A surface rich in arginine and lysine poses an awkward chemical problem for a binder. These side chains are long and flexible, and each combines a charged tip, which needs water or a polar partner, with a hydrocarbon stem that can be buried. The site considered here, on a treble clef zinc finger domain-containing protein from Bacillota, presented such residues mainly on loops. All structures and outcomes below reflect how a computational model saw the interface, and none was measured in the laboratory.

Target sequence: MASQFPQLAAQWHPDKNGALRPENVSPNSNRKVWWLCPLGHAWKATVTSRSREGAGCPFCAGRKVWPGFNDLETVEPKVAAQWHPTLNGQLTPRMVTAGSRRKVWWQCPEGHVWKAVVYSRAGKRKCGCPVCAGRISEARMKAYRHMVGEQQGKTER

Starting minibinder, 84 residues: SNYIKKELRNVKERIKKFLRRYRRNEVSPEELDDFLEWLYLKVKKFHPGLKDKFKESVDKNDYLDDIIDFLRENGFFDFIDKYQ

In silico complex, binder last:
């Protein structure tokens, strides 16, 4: 592996692979080993996925969250500010990337509350509050909140 | 039976090809959602005892590799291989 792929060998994790070295492993190996990208992210992947399939660092690519680097609060702070303060339980904007498929509660500056997947808010389309965008009325928004049973024991009609 | 063997082989191959594209950053979040819905239907069809736990795994994990590891750890790929 090391002679054929010197740039990949440079990303072999120095401390987590024990006796396994890039000189001692085939570039076609299905062994999962630890990698360290130039930015200091560590992950496990098979040798063949790196050498033959072109797989990169999942944190740099935004496939896996690294808090303080690629999380929603860091990369889209204006979107993260609309994360609902109480309806999302222990899930926070630092725990997801902009491409996350998690469906969460949002609250806009006008106080409208809705549920949407993270990537619809922070991805290519950047969809916002449906009431502020004119997609639904205030009355329909109140009916929606009642139907999903957020913080009220009675309706706000 | 030959149709089932072919279908299970095709499921395994589609997972392999999709995971390769995903690891190359060639897959949008929308495309990932569509793939996971398709995969849920295959788990429901061929390994129905896993369908609820698989749905939990999909809902809790954004990283596709972790979801595929869940299927492997729960015998989904072993089932496919034994059926061949």
């Amino acid at each position: 592996m090391a002679s054929q792929f010197p740039q990949l060998a440079a990303q072999w994790h120095p401390d987590k692979n024990g006796a396994l070295r890039p000189e001692n492993v085939s570039p076609n190996s299905n062994r999962k080993v630890w990698w360290l990208c130039p930015l200091g992210h560590a992950w496990k992947a098979t040798v063949t996925s790196r050498s033959r399939e072109g797989a990169g660092c999942p944190f740099c690519a935004g496939r896996k969250v690294w808090p303080g680097f690629n999380d929603l609060e860091t990369v889209e702070p204006k979107v993260a500010a609309q994360w609902h303060p109480t309806l999302n339980g222990q899930l926070t904007p630092r725990m997801v990337t902009a491409g996350s498929r998690r469906k969460v509660w949002w609250q806009c500056p006008e106080g409208h509350v809705w549920k949407a997947v993270v990537y619809s808010r922070a991805g290519k389309r950047k969809c916002g509050c449906p009431v502020c965008a004119g997609r639904i009325s205030e009355a329909r928004m109140k009916a929606y909140r009642h139907m999903v049973g957020e913080q009220q024991g009675k309706t706000e009609r | 039976s030959n149709y089932i063997k072919k279908e299970l082989r095709n499921v395994k191959e589609r997972i392999k090809k999709f995971l390769r594209r995903y690891r190359r950053n060639e897959v949008s979040p929308e495309e990932l959602d569509d793939f996971l819905e398709w995969l849920y239907l295959k788990v429901k069809k061929f390994h129905p005892g896993l369908k609820d736990k698989f749905k939990e795994s999909v809902d809790k994990n954004d990283y596709l590799d972790d979801i595929i590891d869940f299927l492997r750890e729960n015998g989904f790929f072993d089932f496919i291989d034994k059926y061949q």

The binder initially faced target Glu53, Ala55 and Arg63 with helix 1, and target Gly99, Arg101 and Tyr119 with helix 2. The stretch from helix 3 into the following loop met target Ser100 to Arg102, as well as Pro58, Arg63 and Lys64. Each step was compared with the parent, the best design up to that point. Throughout, substituted residues belong to the binder and their contact partners to the target.

The first step put tryptophan in place of Pro29, glutamine in place of Asp33 and glutamate in place of Asp66. Pro29 had rested on Gly99 and Tyr119, Asp33 had formed a salt bridge with Arg101 and a hydrogen bond with Tyr119, and Asp66, in helix 4, had only grazed Lys64. The set was predicted to stabilize the complex and became the parent. Trp29 hydrogen-bonded to the Gly99 backbone and lay against Arg101 and Tyr119, Gln33 kept only packing with Arg101, and Glu66 formed a salt bridge with Lys64. The broad indole and the longer acid may both have helped, although neither was tested alone.

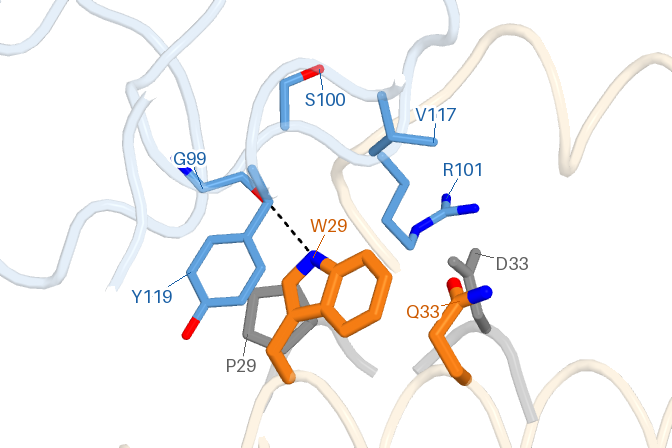
Tryptophan in place of Pro29 and glutamine in place of Asp33 near target Gly99, Arg101 and Tyr119, with old side chains gray, new ones orange and target residues blue. Only one of the repeated predictions is pictured each time, with dashes for its possible hydrogen bonds; the text goes by what most predictions agree on, which may be fewer bonds.

Next came alanine in place of Arg23 and methionine in place of Glu66, the partner of Lys64. Arg23, in helix 1, had leaned on Ala55 while its backbone hydrogen-bonded to Gly56 and Arg63. The pair was predicted to destabilize the complex severely. No reliable binding arrangement emerged, possibly because alanine offered little packing surface and methionine no charge.

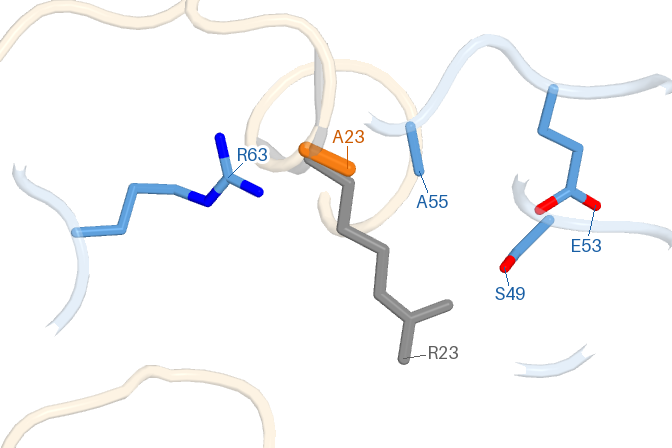
Alanine in place of Arg23, overlaid on the parent's pose near target Glu53, Ala55 and Arg63.

The third step placed methionine at Glu30, in helix 2, and leucine at Glu66. In the parent these acids paired with Lys124 and Lys64, respectively. A large destabilization was predicted, and the binder could not be positioned with confidence. Hydrocarbon presumably made a poor substitute for carboxylate beside the lysine amino groups.

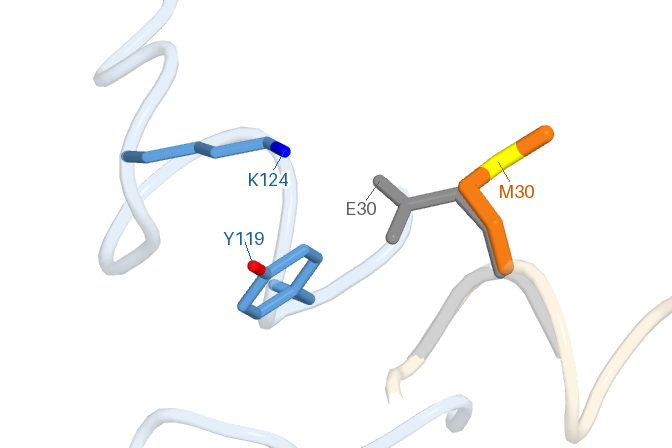
Methionine in place of Glu30, overlaid on the parent's pose beside target Tyr119 and Lys124.

Methionine in place of Glu30 recurred with glutamine in place of Asp59 and methionine in place of Ile67. Asp59, in helix 3, had bonded to Arg102 through its backbone, and Ile67, in helix 4, had brushed Arg101. The complex was predicted to be far less stable. Met30 found no lasting partner, and Gln59 and Met67 made only marginal contact. Binder Asp69 gained a salt bridge with target Lys32, but binder residues 23 to 25 lost contacts with Gly56, Gly54 and Ala61, suggesting that the disturbance spread across the interface.

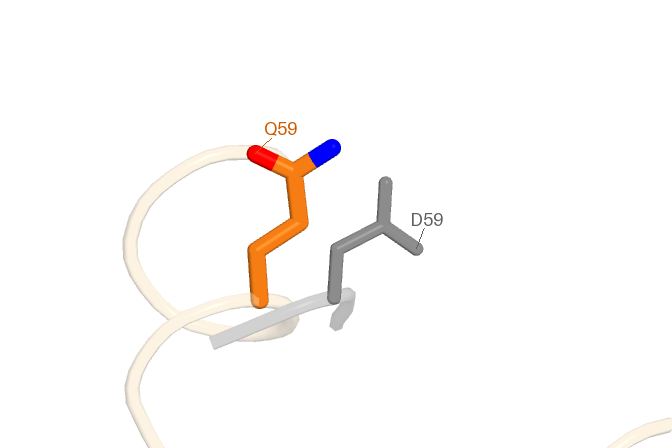
Glutamine in place of Asp59, with no target residue near enough to be drawn.

The fifth step introduced aspartate in place of Leu32 and glutamine in place of Leu36, both helix 2 residues that lay against Arg101. This was predicted to destabilize the complex greatly, leaving its geometry uncertain. An acid might seem a natural partner for arginine, but the leucines probably supplied a nonpolar bed for its stem and may also have supported the binder's fold.

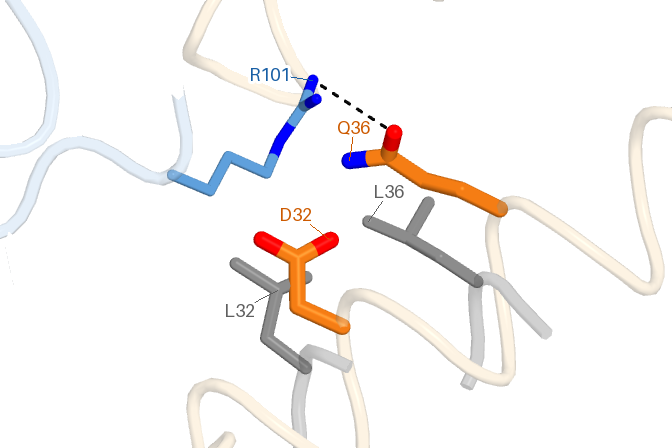
Aspartate in place of Leu32 and glutamine in place of Leu36, beside target Arg101.

Arginine in place of Lys5 was then combined with glutamate in place of Lys60. Lys5, in helix 1, had no regular target contact, while Lys60, at the end of helix 3, bonded to Arg102 through its backbone. Predicted stability was essentially unchanged, and the parent was retained. Arg5 remained unengaged and Glu60 kept the backbone bond, which plausibly explained why a charge reversal was tolerated.

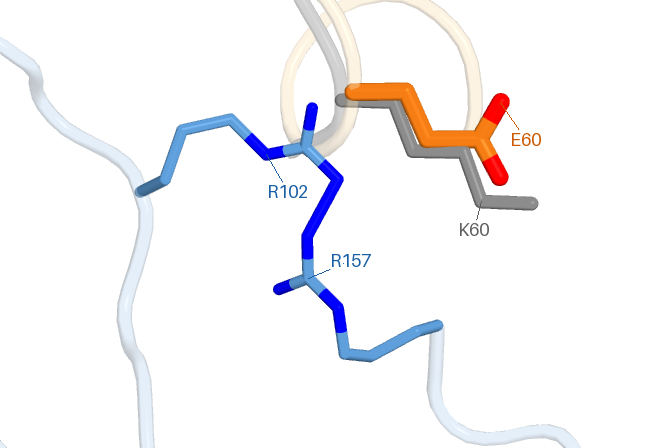
Glutamate in place of Lys60, with target Arg102 and Arg157.

The seventh step put arginine in place of both Gln33, which lay against Arg101, and Lys60, with its backbone bond to Arg102. These substitutions were predicted to stabilize the complex and were carried forward in a new parent. Arg33 made no persistent contact, whereas Arg60 kept the backbone bond and also packed against Arg102. Flat guanidinium groups can stack despite their like charges, which might account for the gain, but a contribution from position 33 could not be excluded.

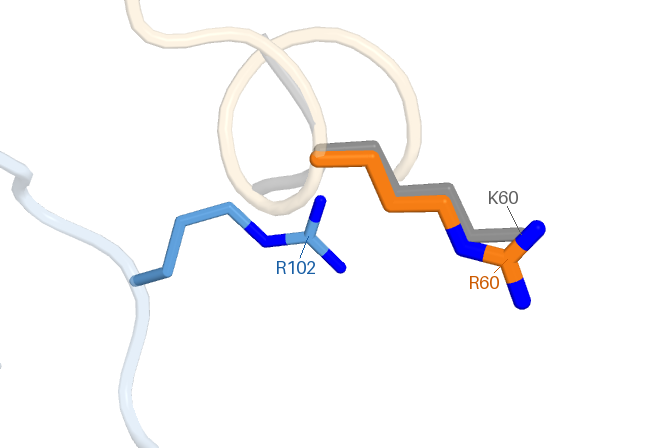
Arginine in place of Lys60, beside target Arg102.

Aspartate in place of Leu32, a neighbor of Arg101, was next paired with tyrosine in place of Asp62. This loop aspartate had nestled against Ser100, hydrogen-bonding to it and to the Arg101 backbone. The prediction was a heavy loss of stability, with no dependable pose. A bulky ring was unlikely to reproduce those close polar contacts, though the loss of the leucine might have sufficed.

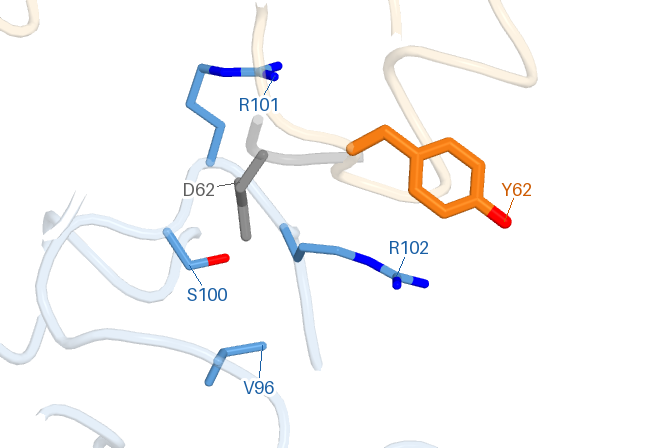
Tyrosine in place of Asp62, overlaid on the parent's pose near target Ser100, Arg101 and Arg102.

The ninth step brought aspartate in place of the unengaged Arg33, lysine in place of Arg60, which lay against Arg102, and aspartate in place of Tyr63. That loop tyrosine had covered Pro58, Arg63 and Lys64. Together they were predicted to destabilize the complex markedly. Asp33 hydrogen-bonded to Tyr119, and new salt bridges joined Asp63 to Lys64 and binder Arg23 to target Glu53. However, Lys60 kept only its backbone bond, and binder Trp29 shifted, losing its Gly99 hydrogen bond and its Arg101 packing. The added ion pairs apparently could not repay the lost packing.

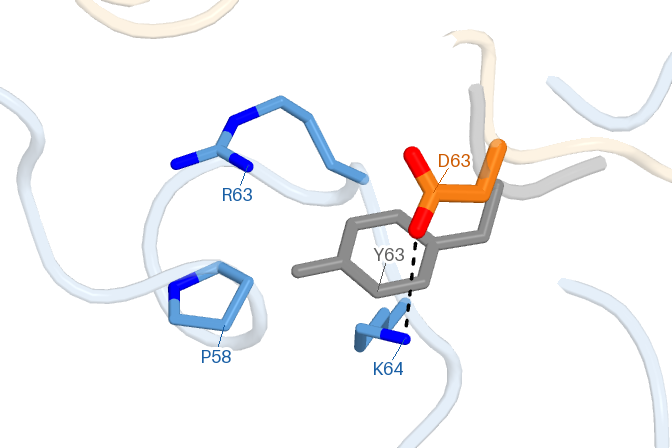
Aspartate in place of Tyr63, with target Pro58, Arg63 and Lys64.

Methionine in place of Leu36, threonine in place of Asp62 and phenylalanine in place of Tyr63 followed, altering the residues that met Arg101, Ser100 and the Pro58 patch, respectively. The variant was predicted to form a much less stable complex, and its placement was unresolved. Loss of the carboxylate at 62 was one plausible cause, inseparable from the other changes.

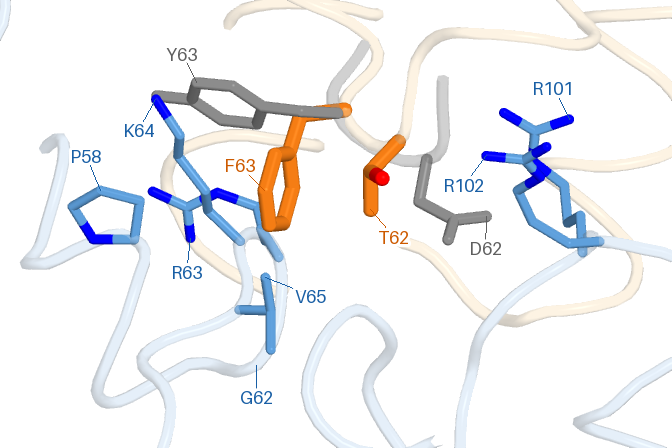
Threonine in place of Asp62 and phenylalanine in place of Tyr63, overlaid on the parent's pose near target Pro58, Arg63, Lys64 and Arg101.

The eleventh step put alanine in place of Leu32, glutamate in place of Val58 and proline in place of Asp62. All had touched Arg101, with Val58 bonding through its backbone from helix 3. Strong destabilization was predicted, without a trustworthy pose. Alanine probably left the arginine less covered, while proline could not supply the aspartate's side-chain hydrogen bonds.

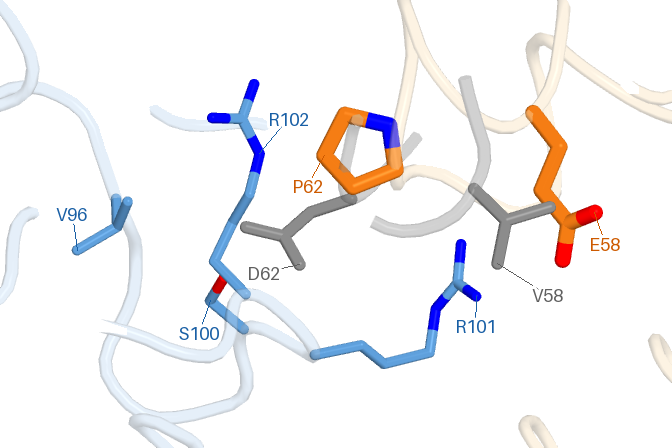
Proline in place of Asp62 and glutamate in place of Val58, near target Ser100, Arg101 and Arg102.

In helix 1, lysine was tried in place of Arg20, which rested on Glu53, and glutamine in place of Arg23, the neighbor of Ala55, Gly56 and Arg63. Predicted stability fell sharply. Lys20 scarcely reached Glu53, and Gln23 kept the Ala55 and Arg63 contacts but lost the Gly56 bond. Binder Arg24 and Arg60 also slipped from Gly54 and Arg102. Arginine's reach may have helped to seat this helix.

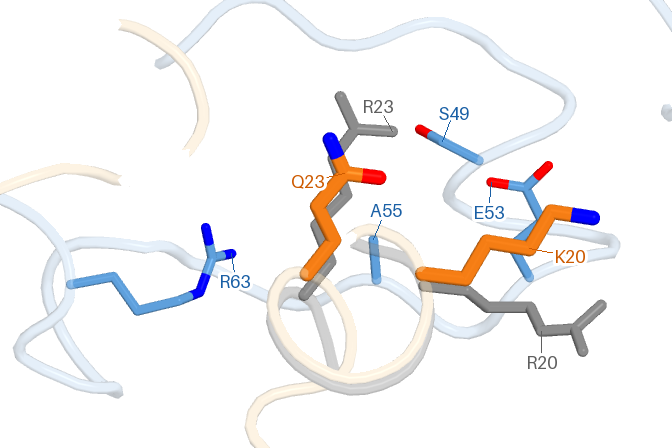
Lysine in place of Arg20 and glutamine in place of Arg23, near target Glu53, Ala55 and Arg63.

The thirteenth step placed proline at Trp29, methionine at His47 and lysine at Arg60. Trp29 had engaged Gly99, Arg101 and Tyr119, and Arg60 had lain against Arg102, while the loop histidine had no stable contact. The combination was predicted to destabilize the complex substantially. Pro29 touched only Tyr119, Lys60 kept only its backbone bond and Met47 remained unengaged, consistent with a benefit from broad, flat side chains beside the target's arginines.

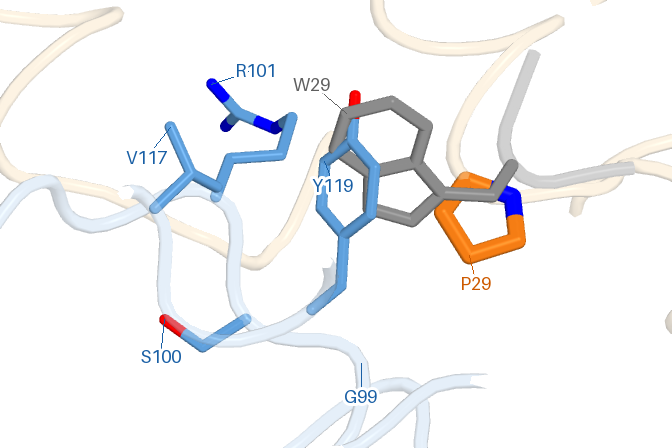
Proline in place of Trp29, with target Gly99, Arg101 and Tyr119.

Histidine in place of Arg20 was then tested with lysine in place of Tyr22, helix 1 positions that rested on Glu53 and Arg63, respectively. The model predicted a far less stable complex and settled on no convincing arrangement. Histidine may have fallen short of Glu53, while lysine removed an aromatic face and brought positive charge toward Arg63.

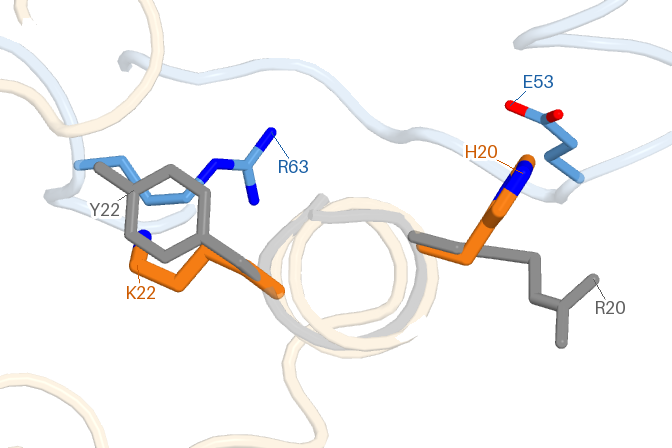
Histidine in place of Arg20 and lysine in place of Tyr22, overlaid on the parent's pose near target Glu53 and Arg63.

The fifteenth step used glutamine in place of Glu30, isoleucine in place of Leu32 and asparagine in place of Asp62, whose partners included Lys124, Arg101 and Ser100, respectively. These were predicted to destabilize the complex profoundly, and no credible pose remained. Although sizes were nearly preserved, the amides removed negative charge from opposite a basic surface, and isoleucine's different branching may have added to the cost.

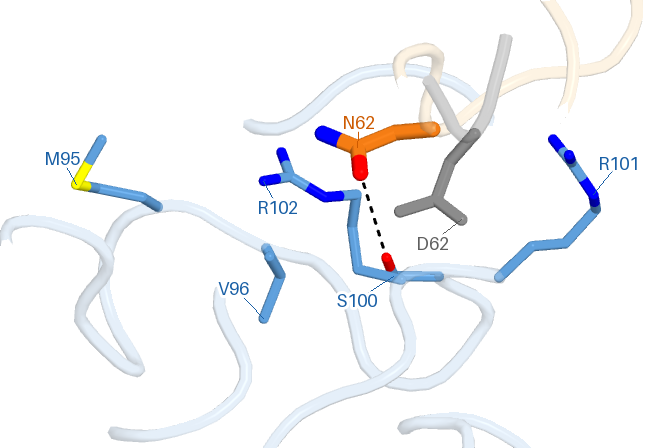
Asparagine in place of Asp62, near target Ser100, Arg101 and Arg102.

Aspartate in place of Glu30, the partner of Lys124, was combined with phenylalanine in place of Tyr63, which covered Pro58, Arg63 and Lys64. A large drop in stability was predicted. Asp30 lost the salt bridge, presumably being too short, while Phe63 kept Arg63 and Lys64 but exchanged Pro58 for Val65. Binder Asp62 gained contact with Arg102, whereas binder Arg20 and Asn25 lost theirs with Glu53 and Arg63. Reach therefore seemed to matter alongside charge, although the hydroxyl's role remained unresolved.

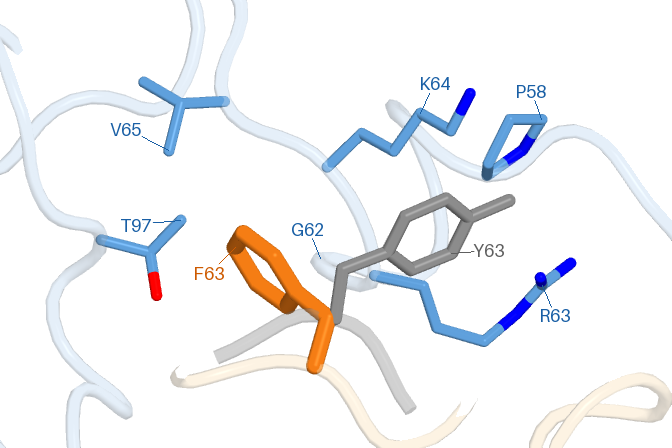
Phenylalanine in place of Tyr63, with target Pro58, Arg63, Lys64 and Val65.

The seventeenth step put histidine in place of Tyr22, which lay on Arg63, and isoleucine in place of Glu66, which paired with Lys64. This was predicted to destabilize the complex severely, with no well-defined pose. The smaller ring may have covered Arg63 less well, and isoleucine could not maintain the salt bridge.

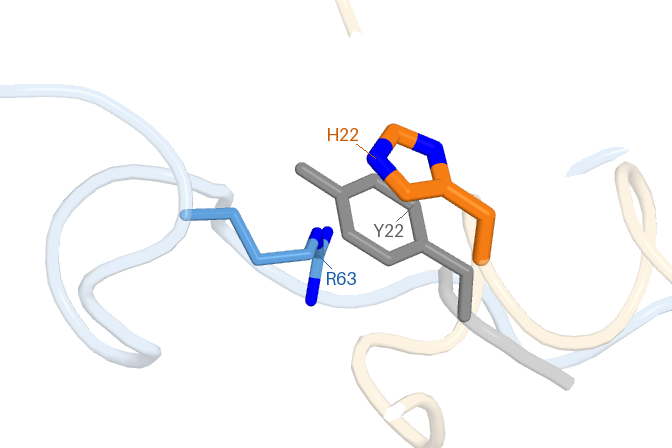
Histidine in place of Tyr22, overlaid on the parent's pose beside target Arg63.

The best design overall was that of the seventh step, with tryptophan in place of Pro29, arginine in place of Asp33 and Lys60, and glutamate in place of Asp66. Its interface was modelled with confidence, and it was predicted to form a more stable complex than the starting binder.

Final sequence: SNYIKKELRNVKERIKKFLRRYRRNEVSWEELRDFLEWLYLKVKKFHPGLKDKFKESVDRNDYLDEIIDFLRENGFFDFIDKYQ

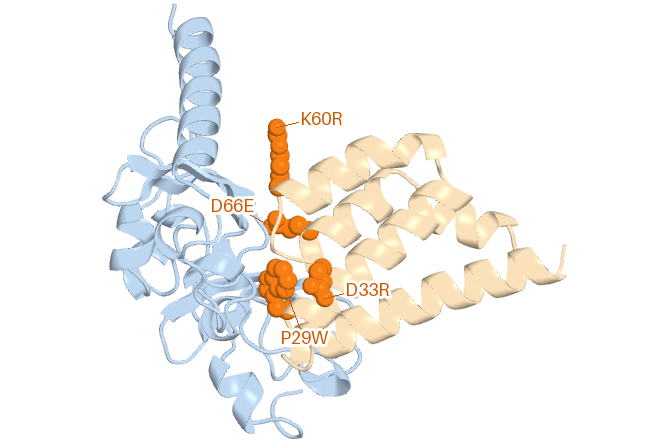
The whole final complex, with the target pale blue, the binder pale orange and side chains that differ from the start as orange spheres.

Because substitutions always came in groups, preferences at single positions remained inferences. The predictions favored broad or nonpolar side chains against the target's arginines: binder Trp29, Leu32 and Leu36 around Arg101, Tyr22 and Tyr63 against Arg63, and Arg60 beside Arg102. They favored glutamates at binder positions 30 and 66, long enough to reach target Lys124 and Lys64, a compact aspartate at 62 for target Ser100 and the Arg101 backbone, and arginines at 20 and 23 near target Glu53 and Ala55. Positions 5 and 33 appeared more permissive. The changes to avoid, on this computed evidence, were neutralizing or shortening those acids, shortening those arginines, and trading aromatic or leucine packing for charge simply because the target surface was basic.